# Molecular recognition of flavodoxin by a minibinder

The target was flavodoxin from an uncultured Dialister species.

Target sequence: MKEKIGILYYSLSGHTKKIAEEIKAVTGGDLIPISTVKAYPADYEELVEKGQEEVEKGIMPALLDVPNLSSYTFLFAGSPTWWYTMAPAMKSFLSGGNLAGKKMAFFTTHEGWPGKGPSHMASLAKKGKALVQGEGLAVRFSGSRQVTPAEEVRSWAADVSE

Starting binder sequence: GKSELDRIAEELKEEQKKMLDNIGGLFVKAFIDEDGNKAYKVAYPKNPEGYSPKAQELLKQLKEYAKKHKVLEKKEKEEYVDLVLVVQ

A model of the two together, with the target as the first chain:
Amino acid sequence: MKEKIGILYYSLSGHTKKIAEEIKAVTGGDLIPISTVKAYPADYEELVEKGQEEVEKGIMPALLDVPNLSSYTFLFAGSPTWWYTMAPAMKSFLSGGNLAGKKMAFFTTHEGWPGKGPSHMASLAKKGKALVQGEGLAVRFSGSRQVTPAEEVRSWAADVSE
Amino acid sequence: GKSELDRIAEELKEEQKKMLDNIGGLFVKAFIDEDGNKAYKVAYPKNPEGYSPKAQELLKQLKEYAKKHKVLEKKEKEEYVDLVLVVQ
Repeated sequence: MKEKIGILYYSLSGHTKKIAEEIKAVTGGDLIPISTVKAYPADYEELVEKGQEEVEKGIMPALLDVPNLSSYTFLFAGSPTWWYTMAPAMKSFLSGGNLAGKKMAFFTTHEGWPGKGPSHMASLAKKGKALVQGEGLAVRFSGSRQVTPAEEVRSWAADVSE
Repeated sequence: GKSELDRIAEELKEEQKKMLDNIGGLFVKAFIDEDGNKAYKVAYPKNPEGYSPKAQELLKQLKEYAKKHKVLEKKEKEEYVDLVLVVQ
């Protein structure tokens, strides 16, 4: 019996969204973007400092319109890398409950230093009793260019969702 | 003139601007400390091996500078270091 697959992601620059779309291409899963109720500052220095504060203090910003996910038997969850871990929006989602018994796999996007985002996401999901599938994937970009080949993303996605 | 620390910080900031999806992967901010001196906050990875050769060299220069000058603050985190240096 086939899994019903959701592909949940937070994306600010569009890179994480791009990878979510690559996963959809091989799995047929539904794209589920999440966003914060309060927008982050447009100014880069303000954004980076706000991100540091939230990551260091464990702040979990309120999320806008997260749909009911109970029908999905498998979820991919994807985040950009903020301060060497998942973005606070993804922490909010993974801490929000309703993950028990759900199969999950994790991916991040980064520009040269992946940090520990995938392992931190997996650990948080396990605390919520999710069934973590395979190893997480950290996808590298260089500016607008995807360095980790799309074929690697697709192979990983097919493997962990099998 | 422009000090050695100013040059290192300005060049690091140019490398920082090339990072679109690593919020906080490299961060440089100038400020004025409580005594009125120009200072820099720099956040950098403990293992910068995935960064450009230029960024890696600049971080090496920053670390050597910090060995020879007063460090106002150094905080070691799991994956990165926060460093505060005053322009001399």

Nothing was measured experimentally: all structures and binding effects were computational predictions.

## The binder loop and the target's E111–W113 segment

The first variant carried the binder mutation D21Y, and the modelled interface deteriorated. D21, in the loop after helix 1, had hydrogen-bonded to target S13, T109 and E111 and rested against H15. Tyrosine found no lasting contact, the binder shifted, and its K13 lost a salt bridge to target E45. The ring probably could not replace a small hydrogen-bond acceptor in this polar site. The starting design remained the incumbent, the best design so far.

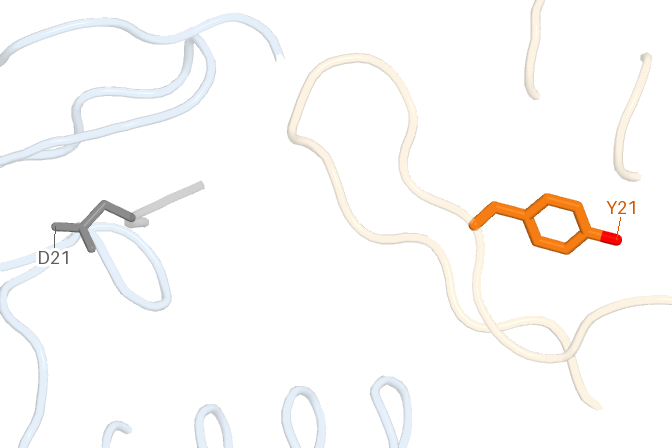
D21Y, with the old binder overlaid on the new pose, the old side chain gray and the new orange; target residues, blue in close-ups, are too distant to appear. Only one of the repeated predictions is pictured each time, with dashes for its possible hydrogen bonds; a bond that most other predictions lack is treated as absent in the text.

N22L and D82Q together improved the modelled interface, and this variant became the incumbent. In the loop, N22 had hydrogen-bonded to the backbone of target E111, G112 and W113, whereas L22 used its own backbone to reach target Y44. On strand 4, Q82 hydrogen-bonded to target Q52 and removed a negative charge beside target E56. Relief of repulsion was a plausible reason for the gain, although neither mutation was tested alone.

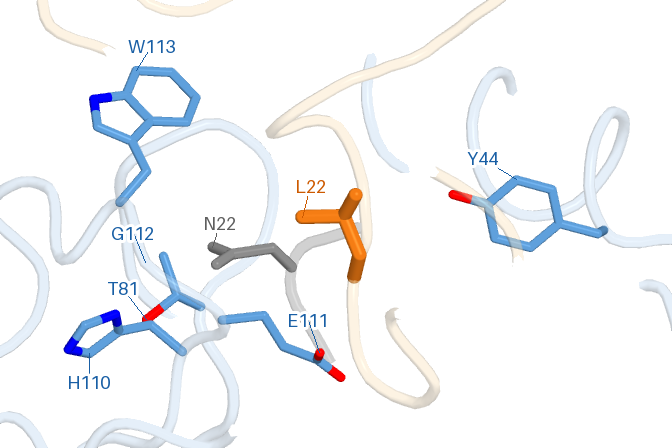
N22L with target Y44, T81 and H110 through W113.

Y51F left the prediction essentially unchanged and was not kept. The binder's loop tyrosine had lain against target G112 and W113, while phenylalanine touched only G112. The hydroxyl apparently contributed little here.

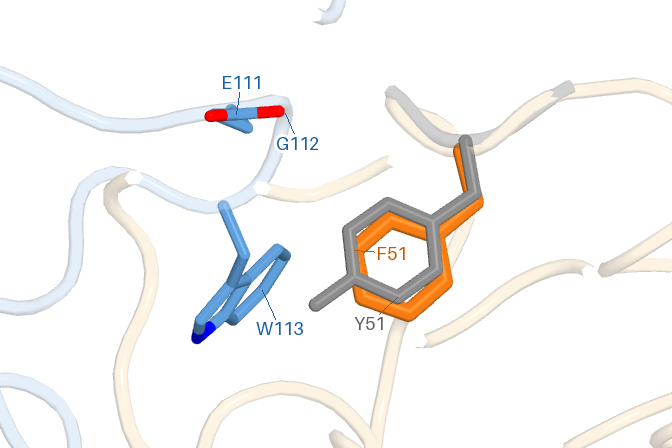
Y51F with target E111, G112 and W113.

The loop pair L22N and I23L performed on a par with the incumbent in silico and was set aside. N22 recovered its bonds to the target backbone. L23, like isoleucine, nestled against target L47, V48 and W82 and kept a backbone bond with W83, suggesting that either branched hydrophobic residue could serve.

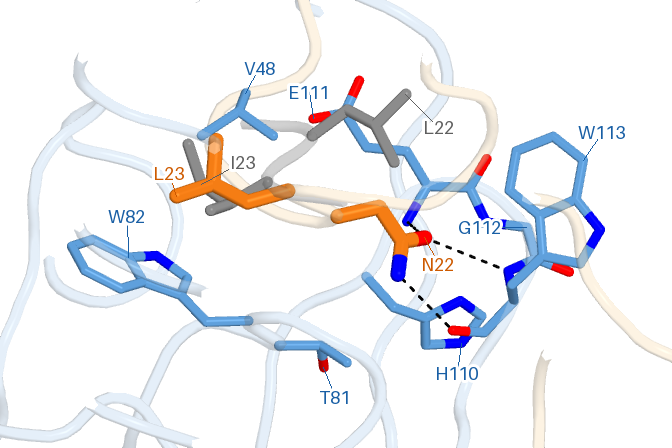
I23L and L22N with target V48, T81, W82 and H110 through W113.

For M19F, G24K, P45A and E78A, the predicted effect was neutral, so the incumbent stood. Binder F19 preserved the contact with target E111, which K24 only grazed. On strand 2, A45 touched target Y84 as well as W113, while loop residue A78 gave up the salt bridge to target K116. Gains and losses may have cancelled.

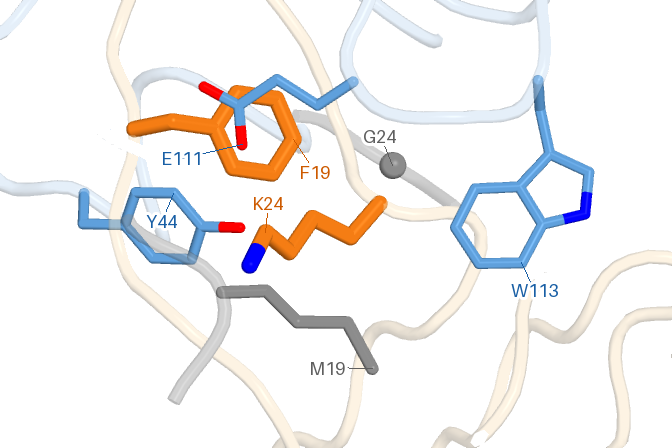
G24K and M19F with target Y44, E111 and W113, the old binder overlaid on the new pose.

## The strands and loops around target W83

With K41R and A43L, both on strand 2, the modelled interface deteriorated sharply. R41 retained the salt bridge to target E49 and the hydrogen bond to Q52, and L43 still met target W83. Elsewhere, binder K29 lost contact with target E45, and binder Y80 lost its bond to target Q52. The larger side chains may have disturbed a close fit, but the contacts did not explain so large a decline.

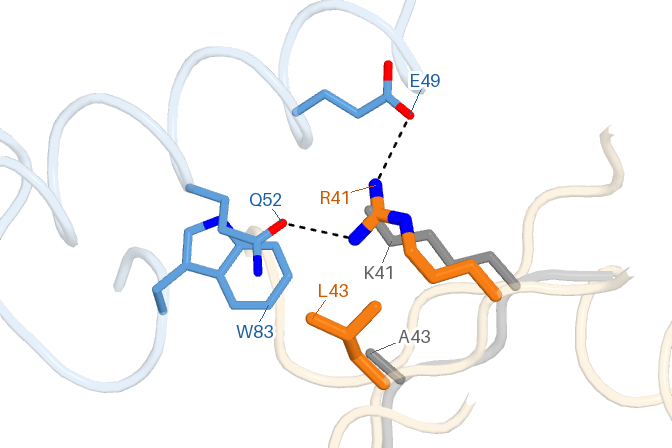
K41R and A43L with target E49, Q52 and W83.

A variant combining K18Y, M19H, D21H and A43L underperformed in silico. Y18, on helix 1, lost the backbone bond to target G143, and binder H21 lacked aspartate's hydrogen bonds to target S13 and T109. Binder H19 gained a bond to the backbone of target E111, and L43 stayed against target W83. The result fitted a preference for D21 and A43 without isolating either.

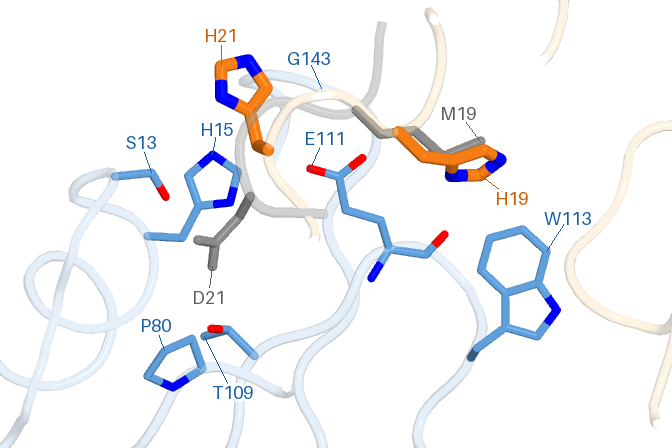
D21H and M19H with target S13, H15, T109, E111, W113 and G143.

The predicted effect of Q16Y, L26Y, G50D and E79Q was negative. On helix 1, Y16 lost contact with target Y44, and loop residue D50 traded a backbone bond to target R140 for contact with W113. In other loops, Y26 reached target V48, W83 and Y84, and Q79 bonded to the backbone of target Y84 and K116. However, the binder moved and its D21 lost the bond to target S13, so the new contacts may have come at that loop's expense.

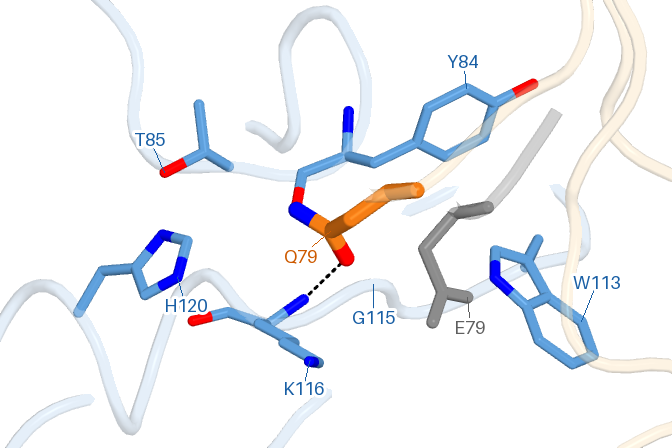
E79Q with target Y84, T85, W113, G115, K116 and H120.

The variant with F27L, P45L, G50L and Y80K underperformed severely in silico, leaving the incumbent in place. Binder F27, on strand 1, had covered target Y44, E45, V48 and E49, and Y80, on strand 4, had engaged target Q52 and W83. Binder P45 had touched target W113, and G50 had bonded to target R140. The variant could not be placed reliably, so its contacts were unknown. Losing both aromatic rings was one possible cause.

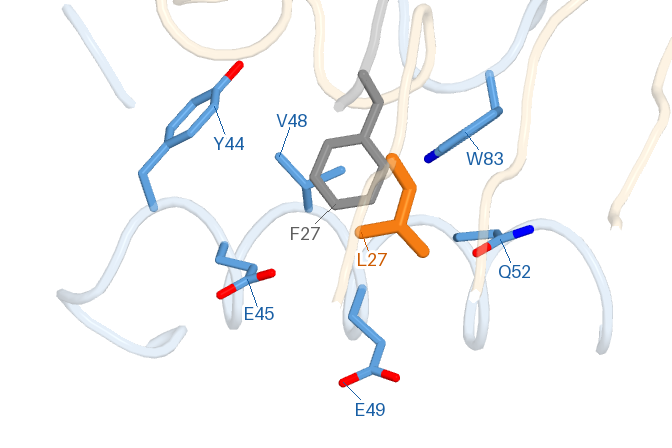
F27L with target Y44, E45, V48, E49, Q52 and W83.

## The polar site at target S13 and H15

K18R, L20T, L22N and Y51F had a positive predicted effect, and all passed into the new incumbent. Binder L20 had lain against target G143 and S144, whereas T20 hydrogen-bonded to target S13. N22 exchanged a backbone bond to target Y44 for bonds to target T109 and the T81 backbone. R18 lost its backbone bond to target G143, and F51 kept target W113 but not G112. Small polar loop residues may have suited this site, although no single mutation could be credited.

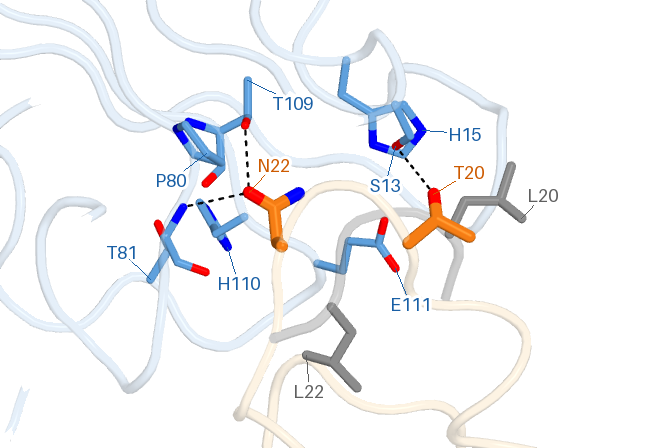
L22N and L20T with target S13, H15, P80, T81 and T109 through E111.

The reversion R18K outperformed that incumbent in silico and replaced it. Both side chains merely brushed target E111 and G143, so direct contacts did not explain the gain. The neighboring loop rearranged: T20 gained hydrogen bonds with target E111 and G143, while D21 gave up bonds to target S11 and L12. Lysine may therefore have acted indirectly.

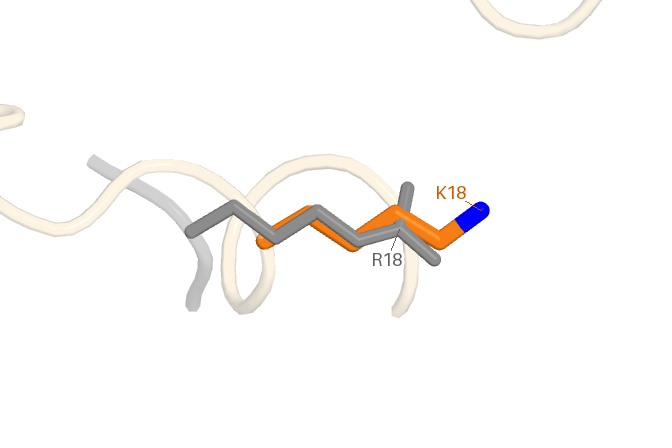
R18K, with no target residue near enough to be drawn.

When D6E, M19K, F51Y and Q82K were introduced, the modelled interface deteriorated greatly. Position 6, on helix 1, had no lasting target contact before or after. Binder K19 lost methionine's contact with target E111, Y51 kept target W113 but lost G112, and T20 lost the bonds it had just gained. K82 replaced the hydrogen bond to target Q52 with a salt bridge to E56, which evidently could not rescue the combination.

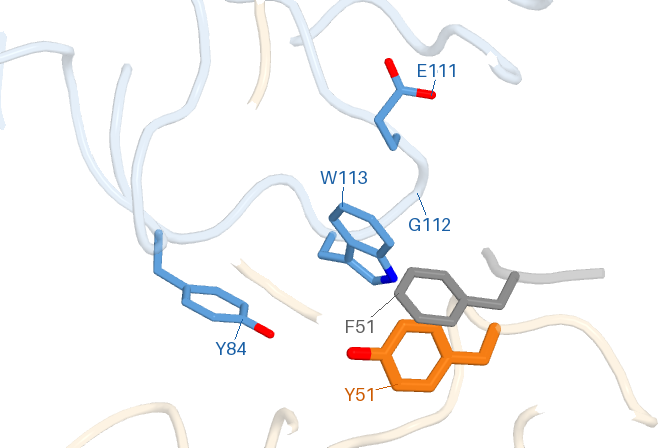
F51Y with target Y84, E111, G112 and W113.

## The surface at target Y84 and W113

For P45D, E78D, E79N and Q82E, the predicted effect was strongly negative. Binder D45 added hydrogen bonds to target Y84 and W113, and E82 kept the bond to target Q52. The shorter D78 and N79, however, both lost their salt bridges to target K116. That loss, a charge placed against aromatic rings, or the return of an acid at position 82 could each have contributed.

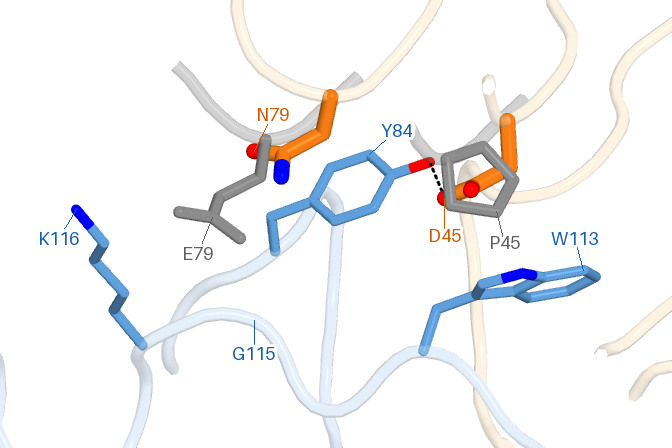
E79N and P45D with target Y84, W113, G115 and K116.

M19H, T20N, D21Q and P45L together underperformed by a wide margin in silico. Binder H19 moved from target E111 to W113, N20 lost threonine's bonds to target H15, E111 and G143, and Q21 bonded to target H15 instead of S13. L45 touched target W113 as well as Y84. Disruption of the loop's hydrogen bonds was a likely cost, though it could not be separated from the replacement of proline.

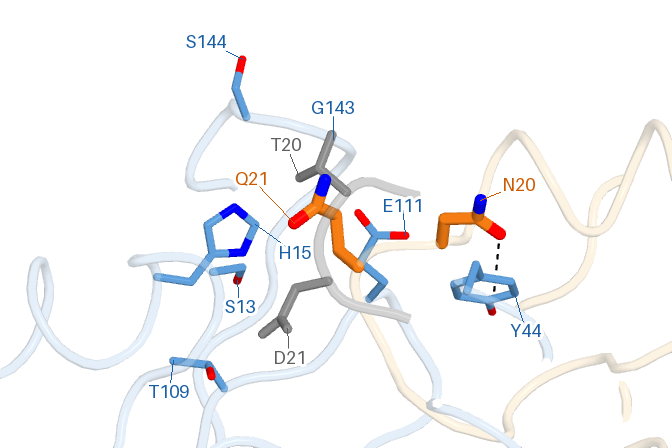
D21Q and T20N with target S13, H15, Y44, T109, E111, G143 and S144.

P45R alone made the modelled interface deteriorate steeply, and the incumbent was retained. Where proline had rested on target Y84, arginine added a backbone bond to it and contact with W113. Yet binder M19 lost target E111, and T20 lost its bonds to target H15 and G143. A long, charged residue here may have unsettled the fit elsewhere.

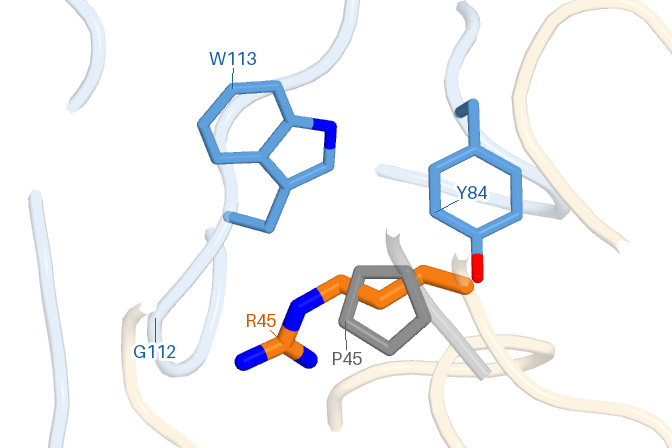
P45R with target Y84, G112 and W113.

## The whole interface

The best design was the incumbent produced by R18K. It far outperformed the start in silico, and its interface was predicted with confidence. Because positions 18 and 22 had reverted, it differed from the start only by L20T, Y51F and D82Q.

Final binder sequence: GKSELDRIAEELKEEQKKMTDNIGGLFVKAFIDEDGNKAYKVAYPKNPEGFSPKAQELLKQLKEYAKKHKVLEKKEKEEYVQLVLVVQ

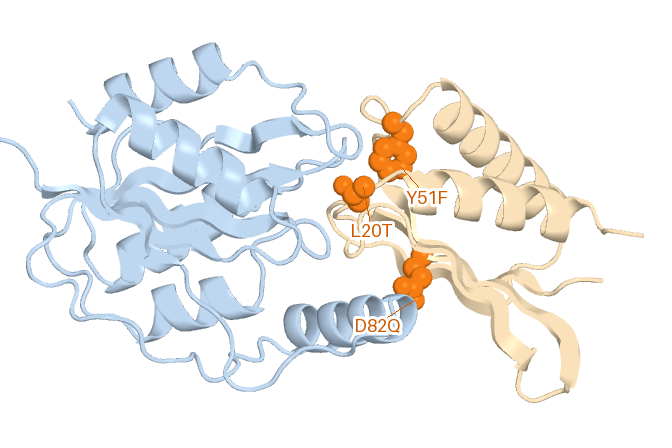
The final complex, with the target pale blue, the binder pale orange and the side chains changed by L20T, Y51F and D82Q as orange spheres.

The predictions favored a binder loop with small polar residues, T20 and D21, hydrogen-bonding around target S13, H15 and E111, preceded by lysine rather than arginine at position 18. Hydrophobic contact came from a branched residue at 23 against target L47, V48 and W82, and from aromatic F27 and Y80 around target W83. A further ring at 51 faced target G112 and W113, although Y51F was neutral alone. The favored design also matched charges: binder lysines 13, 29, 41 and 77 met target E45, E49 and E56, binder E78 and E79 met target K116, and neutral Q82 bonded to target Q52.

The predictions argued most directly against tyrosine at binder position 21 and arginine at 45. Combined mutations suggested, less firmly, avoiding other replacements of D21, a charge at 82, added bulk at 41 and 43, and anything larger than proline or alanine at 45. Extra local contacts were generally not favored when the polar loop lost its hydrogen bonds in exchange.